# Tuning a nanobody against a GAF and ANTAR domain-containing protein

A helical histidine, with an arginine next in the chain and more charged residues nearby, marked the binding site on this GAF and ANTAR domain-containing protein from Nocardiaceae. The binder was a 115-residue nanobody. All structures and binding effects were computed rather than measured.

Target sequence: MSERRLVHVFEELADALAPGFDTIDLLRTLTHRTVELIAIDAAGILLTDEHGHLTSVASTTEPVHTLEQLEVADARGPCYDCFTAGRPLVNLSRDAASARWPRFQHLSTEVGFGAVHAVPLRLRDQVIGSLNMFCVATGSLSAEDIDTSRALARITAIGLLHKRAASSAQKEAAQLRQALTSRIIIEQAKGMLAESAGCTPAVAFDALRRYARTHGRPLHDVAAEVVHGTLTPPTSG

Starting nanobody: QVQLQESGGGLVQAGGSLRLSCAVSGIDVSDYMVYWYRQAPGKQRELVAIIRIRGSTGYADSAKGRFTISRDNTKNTVYLQMDNLKPEDTAVYYCNAHRSEDSYWGQGTQVTVSS

A model of the two together, with the target as the first chain:
């Protein structure tokens, strides 16, 4: 079962990394598939903008987004420090995490998480962010899960770095700065399309994604047009 | 149409027990991560417990040793057994079923623990 899921995720990521891929779609895919493949409860991504500042660009739950925003605001935390160190920060004890990041650990406990693990989005010496993994229970990730997370992060980093090399820095930075707004507007478009077409949110999202890919348009822009009533992508085709 | 309906809340004295139910229709609950959250007035929503697709469970520190999450696939229902309740457990409790881009919430059930 998990081997077959891993193969499907690699195929999905490979398809998502085709030239002209949508960065927001890729990041959302990475967070969801990490939760599906690994023994974690929620995931998020910090990613650099053109100025080297980290931004919370994807999260599977609101508590993850809240924690990532705290780390960015404080310029410290397990996910932030994973980025700056360029190496995994995994399996730290609760006591060690509390000593290093007392504000982060307090809020993490307050919202119900018992453990956090981070691996860098990295290719060679270029670190562009972190893949952040959260668990309700305290405890450790297995070596296998850590290896899988590093592989997923590596493949994603390759795609993002190649896109940066092929694109103007200004275009890419603008897309990353839209990440928070994109989360909201995609959820709105997904809900509206699901309601109007009588389908699940996942089917609605697939329709948004397919339309964006087919027309070479950013997912954010397609979602905005759906929200504003100027576009209704087909949900079955 | 997907619906999550919480039930089993109410008023209970400290030290007592309650069993919350999250009855799910429109999806197979065993295909989803299921979270129990709670929110007291003026506080942030807090993760309390999780049951994962493969059936393993996790508990926040505030719930560990006192709460037990379980799933009955034949009834398509997730439960939260809450024992040795304390006044600080007073909150609205929500279930959430989550998988990829699908996320479904119940309306919540009030739990009130009196001294």
């Amino acid at each position: 079962m998990s081997e077959r899921r891993l193969v499907h995720v690699f195929e999905e990521l490979a398809d998502a990394l085709a030239p002209g891929f949508d960065t927001i779609d890729l990041l959302r895919t990475l967070t969801h598939r990490t939760v599906e493949l690994i023994a974690i409860d929620a995931a998020g991504i910090l990613l650099t903008d053109e100025h080297g500042h980290l931004t919370s660009v994807a999260s599977t739950t609101e508590p993850v987004h809240t924690l990532e925003q705290l780390e960015v605001a404080d310029a410290r935390g397990p996910c932030y420090d994973c980025f700056t160190a360029g190496r995994p920060l995994v399996n730290l004890s609760r006591d060690a995490a509390s000593a290093r990041w007392p504000r982060f650990q307090h809020l993490s406990t307050e919202v119900g998480f018992g453990a956090v693990h981070a691996v860098p989005l990295r290719l060679r010496d270029q670190v562009i962010g972190s893949l952040n993994m959260f668990c309700v229970a305290t405890g450790s990730l297995s070596a296998e899960d850590i290896d899988t997370s590093r592989a997923l992060a590596r493949i994603t980093a390759i795609g993002l770095l190649h896109k940066r090399a092929a694109s103007s820095a200004q275009k890419e930075a603008a897309q990353l700065r839209q990440a928070l707004t994109s989360r909201i507007i995609i959820e709105q478009a997904k809900g509206m399309l699901a309601e109007s077409a009588g389908c699940t949110p996942a089917v609605a999202f697939d329709a948004l994604r397919r339309y964006a890919r087919t027309h070479g348009r950013p997912l954010h822009d397609v979602a905005a047009e759906v929200v504003h009533g100027t576009l209704t992508p087909p949900t079955s085709g | 149409q997907v619906q999550l309906q919480e039930s089993g809340g109410g008023l209970v004295q400290a030290g007592g027990s309650l069993r919350l139910s999250c009855a799910v229709s429109g999806i197979d609950v065993s295909d989803y991560m299921v979270y129990w959250y709670r929110q007291a007035p003026g506080k942030q929503r807090e993760l309390v417990a999780i049951i994962r697709i493969r059936g393993s469970t996790g508990y926040a520190d505030s719930a560990k040793g006192r709460f037990t999450i379980s799933r009955d696939n034949t009834k398509n229902t997730v439960y939260l057994q809450m024992d040795n309740l304390k006044p600080e457990d007073t909150a609205v409790y929500y279930c959430n079923a989550h998988r990829s881009e699908d996320s479904y919430w119940g309306q919540g059930t009030q739990v009130t623990v009196s001294s």

Numbering runs sequentially along each chain and follows no antibody scheme. Each variant was built on the best design so far, the incumbent, and compared with it.

## 1. I50Y/S100K

The binder's I50, in CDR2, rested against target D41 and V136, while S100, in CDR3, hydrogen-bonded to target H32 and R33. With both changes, binding was expected to fall sharply relative to the incumbent. No reliable pose emerged. Tyrosine may have been too bulky, or lysine repelled by target R33.

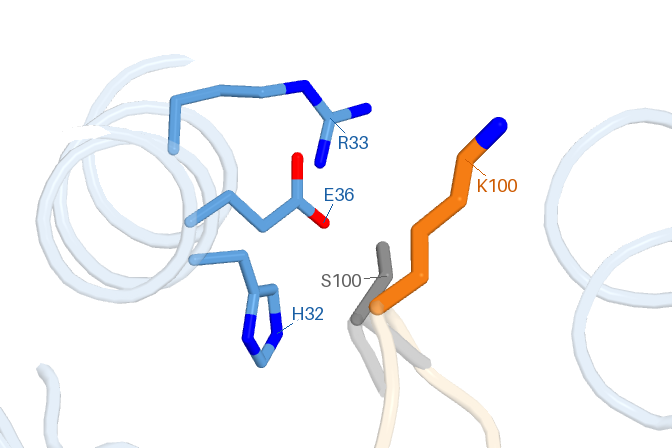
S100K on the earlier pose near target H32, R33 and E36, with the old side chain gray, the new one orange and target residues blue. The close-ups each come from a single predicted structure, whose polar contacts are dashed; the text follows the consensus of the predictions, so the two can differ.

## 2. S100K/Y104F

Here the lysine replacing S100 was paired with removal of the hydroxyl from CDR3's Y104, which lay against target P201. By the model's reckoning, this was a far weaker binder than the incumbent, again without a dependable pose. Since Y104F was conservative, suspicion fell on the positive charge at position 100, although it was never tested alone.

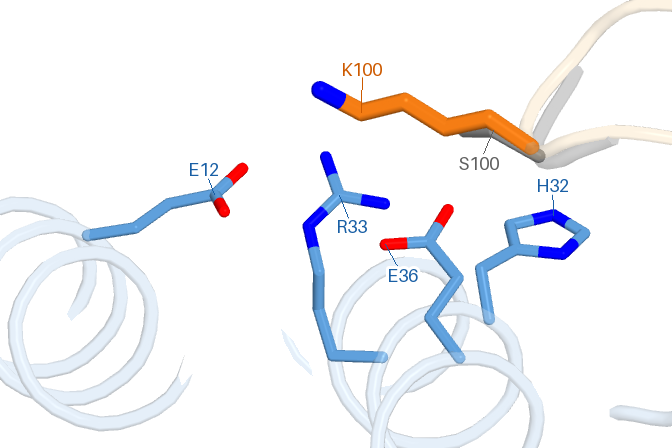
S100K on the earlier pose, with target E12, H32, R33 and E36.

## 3. Y59I/R99Y

CDR2's Y59 only grazed target V136 and A137, and CDR3's R99 only grazed target E36. When evaluated, the variant was predicted to bind far more weakly. It could not be placed with confidence, and such slight original contacts did not explain the loss.

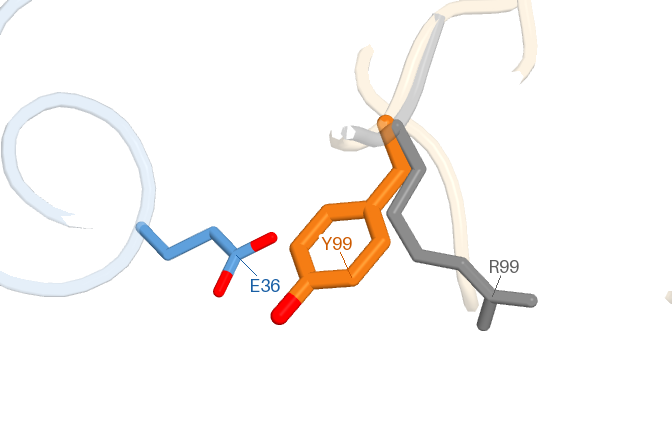
R99Y on the earlier pose, beside target E36.

## 4. R99K/E101M

The binder's R99, near target E36, kept its charge as lysine. Methionine replaced E101, which had formed salt bridges with target R28 and K190 and contacted H32 and F205. Predicted binding after these changes was much weaker, with no trustworthy pose. Losing the salt bridges may have mattered, but both variants lacking R99 fared badly, so that change could not be excused.

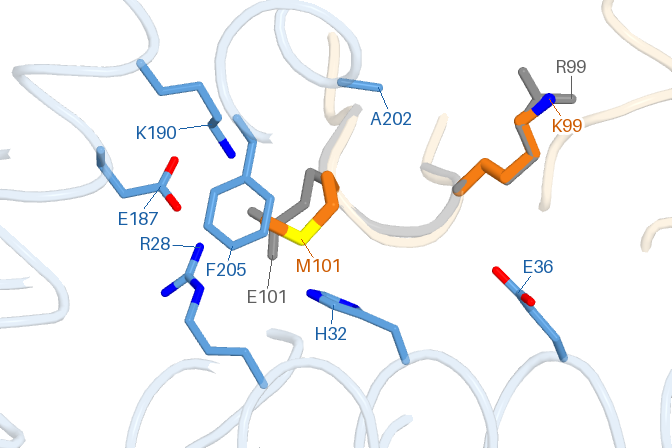
R99K/E101M on the earlier pose, with target R28, H32, E36, K190 and F205.

## 5. G58A/E101Y

CDR2's G58, which brushed target V136, gained a methyl group, and the salt-bridging E101 became aromatic. For this variant, we expected weaker binding than the incumbent's. A58 made only glancing contact with target D41 and V136, while Y101 leaned on target R28. That packing probably did not repay the glutamate's lost interactions in this pose.

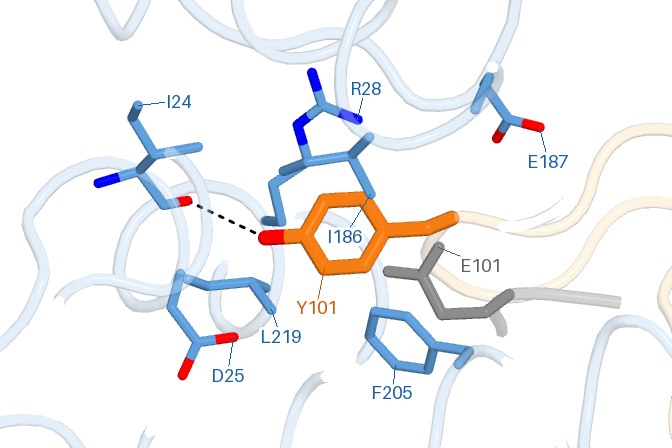
E101Y among target D25, R28, E187 and F205.

## 6. Y59L/H98Q

Both binder residues were marginal at the interface, Y59 beside target V136 and A137, and CDR3's H98 beside target H32 and T60. Once both were replaced, binding was expected to increase, and the variant became the incumbent.

Q98 hydrogen-bonded to the backbone of target T60, which its flexible amide perhaps reached more easily than a histidine ring could. L59 stayed peripheral. Elsewhere, binder L47 gained packing on target V136, and E101 lost its hydrogen bond to target H32. Neither change could take sole credit.

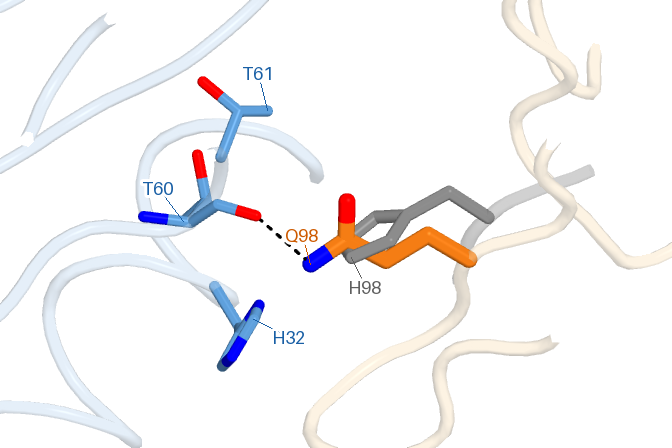
H98Q near target H32, T60 and T61.

## 7. G58A/E101Y

This pair returned on the new incumbent, where G58 still skimmed target V136 but E101 now hydrogen-bonded to target T29 and lay against H32. The model rated it about as good a binder as the incumbent, which was retained.

A58 packed against target V136, and Y101 hydrogen-bonded to target D25 and T29 while resting on R28. With no E101 salt bridges to forfeit in this background, the exchange was plausibly more even.

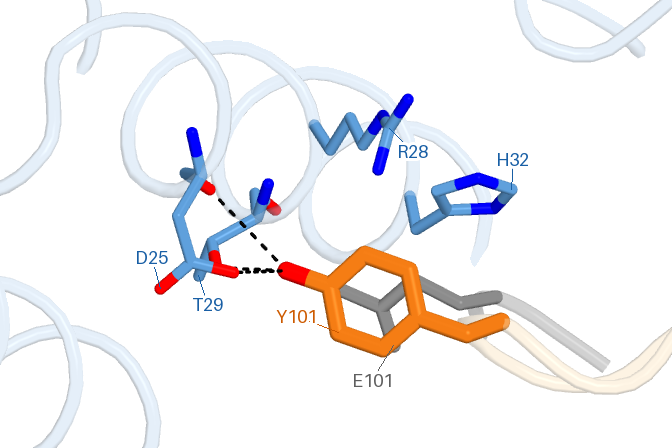
E101Y with target D25, R28, T29 and H32.

## 8. R52Y/G58A

CDR2's R52 formed a salt bridge with target D41, and G58 sat at the edge of target V136. Evaluation predicted far weaker binding for this variant, and no convincing pose was found. G58A had been accommodated before, which pointed to the swap of a flexible cation for a neutral ring at position 52.

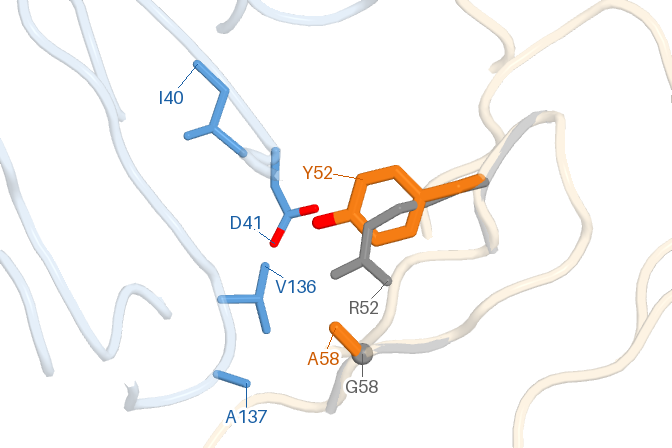
R52Y/G58A on the earlier pose, with target I40, D41, V136 and A137.

## 9. L59Y/S100Y

The binder's L59, barely reaching target V136 and A137, reverted to tyrosine, and S100, bonded to target H32 and R33, also became tyrosine. Computed binding afterwards was weaker.

Y100 nevertheless hydrogen-bonded to target D25 and T29 and spread across R28, T29, H32 and R33. Y59 remained marginal, and binder I50 lost its packing on target V136. The ring may have shifted the fit, or the reversion may have been costly; the new contacts alone did not explain the result.

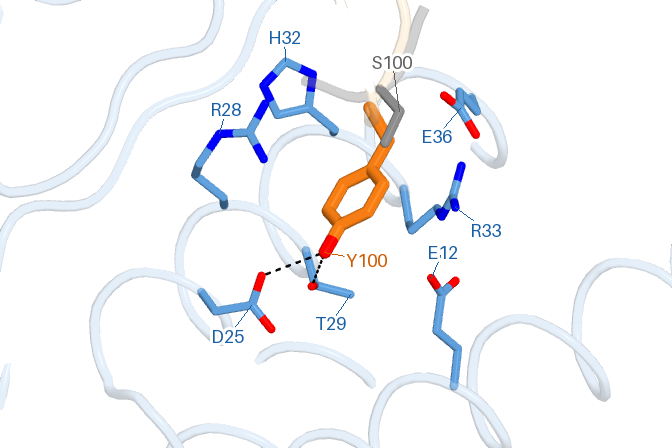
S100Y against target D25, R28, T29, H32 and R33.

## 10. R52K/S100E

Lysine replaced the binder arginine paired with target D41, and glutamate replaced the serine bonded to target H32 and R33. We expected stronger binding from this variant, and it took over as incumbent.

K52 gave up the salt bridge and hydrogen-bonded to the backbone of target V35, I38 and I40, where a helix gives way to a loop. A compact ammonium group suits such a cluster of carbonyls. E100 formed a salt bridge with target R33, hydrogen-bonded to T29 and packed along the helix, apparently outweighing repulsion from target E12. Either change, or both, could have supplied the gain.

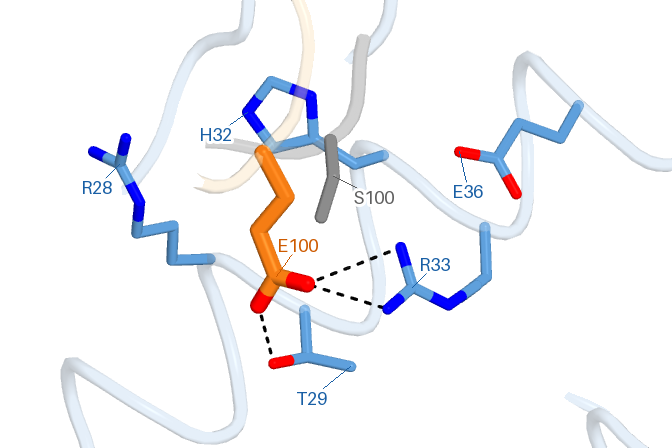
S100E with target R28, T29, H32, R33 and E36.

## 11. K52Y/L59Y

Tyrosines replaced the binder's K52, held by the target backbone, and L59, on the fringe of target V136 and A137. With these in place, binding was expected to drop steeply, and the pose became uncertain. As in variant 8, a ring probably could not fill the role of a cation at position 52, though L59Y may have contributed.

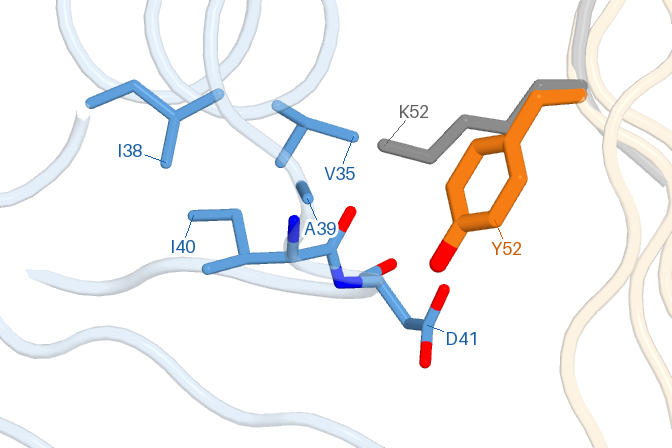
K52Y on the earlier pose, with target V35, I38, A39, I40 and D41.

## 12. M33R/G58A

CDR1's M33 by now made only faint contact with target V35, as G58 did with target V136. The model judged this variant a stronger binder, and both changes were carried forward.

The binder's new R33 formed a salt bridge with target E36, hydrogen-bonded to H32 and packed on V35. Arginine offered both a greasy stem and a charged tip. It was the likelier contributor, since A58 hardly touched the target, but it was not isolated.

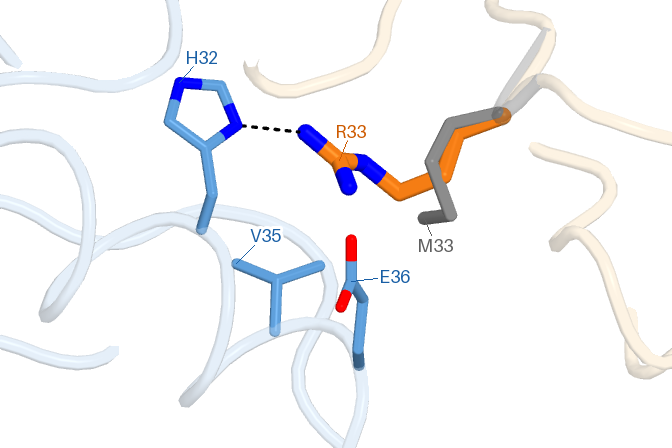
M33R near target H32, V35 and E36, with the old binder laid onto the new pose.

## 13. R33K/K52R

Two binder cations traded identities: R33, which engaged target H32, V35 and E36, and K52, which bonded to the backbone of target V35, I38 and I40. On evaluation, the variant was predicted to bind much more weakly.

K33 kept only the packing on target V35. R52 regained the salt bridge with target D41 but lacked the backbone bonds, and several other contacts shifted. Charge was unchanged, so reach and hydrogen-bond geometry probably mattered.

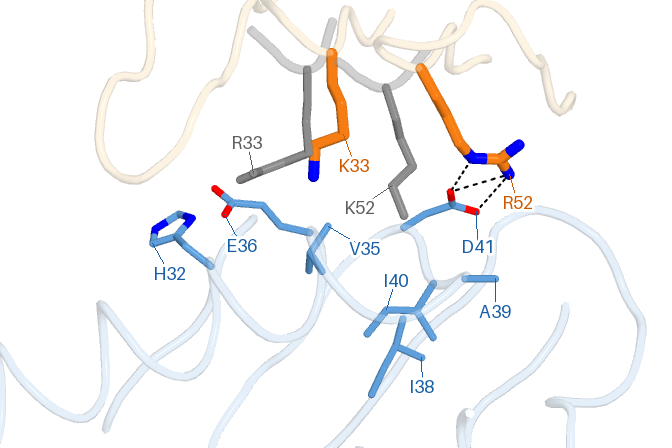
R33K/K52R with target H32, V35, E36, I38, I40 and D41.

## 14. K52W/S103Q

Tryptophan replaced the backbone-bonded K52, and glutamine replaced CDR3's S103, which just brushed target K190. Modelled binding after these changes was far weaker, and the nanobody adopted a different pose.

W52 lay against target A39, I40 and D41, hydrogen-bonding to the last two, while Q103 found no lasting partner. The bulky ring probably could not occupy the lysine's niche.

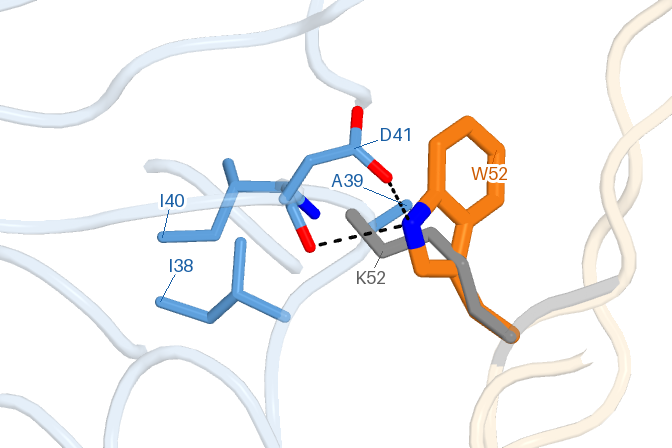
K52W near target I38, A39, I40 and D41, with the old binder laid onto the new pose.

## What the target wants from a binder

The best design was variant 12, carrying M33R/R52K/G58A/Y59L/H98Q/S100E. Its interface was modelled with confidence, and its predicted binding was far stronger than the starting design's.

Final sequence: QVQLQESGGGLVQAGGSLRLSCAVSGIDVSDYRVYWYRQAPGKQRELVAIIKIRGSTALADSAKGRFTISRDNTKNTVYLQMDNLKPEDTAVYYCNAQREEDSYWGQGTQVTVSS

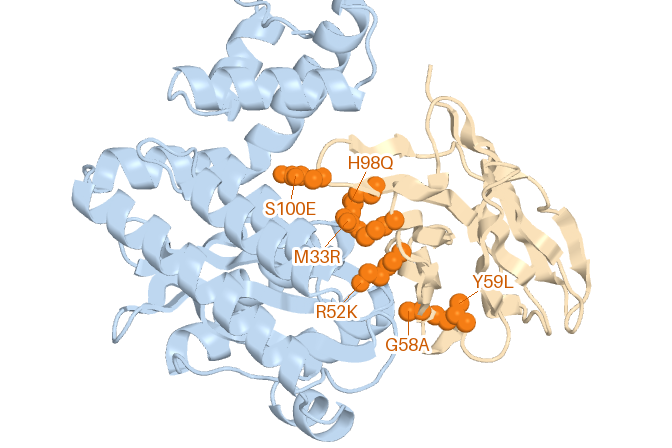
The final complex, with the target pale blue, the binder pale orange and side chains that differ from the start as orange spheres.

The predictions favored arginine at binder position 33 to reach target H32 and E36, and lysine at 52 for the backbone of target V35, I38 and I40. They favored glutamine at 98 for the backbone of target T60, and glutamate at 100, which in the final model paired with target R33 and R209. Because changes came in pairs, these preferences remained inferences.

Unchanged binder residues supported the interface: Y35 bonded to the backbone of target D41, L47 engaged V111, F113 and V136, D61 paired with R94, and Y104 rested on P201. Positions 58 and 59 were peripheral, and tolerance at 101 depended on the background.

The predictions argued against aromatic rings at 52, lysine at 100 and exchanging the cations at 33 and 52, and more tentatively against tyrosine at 50 or 100 and replacing R99. Overall, they favored side chains matched to their partners in both charge and shape over added bulk.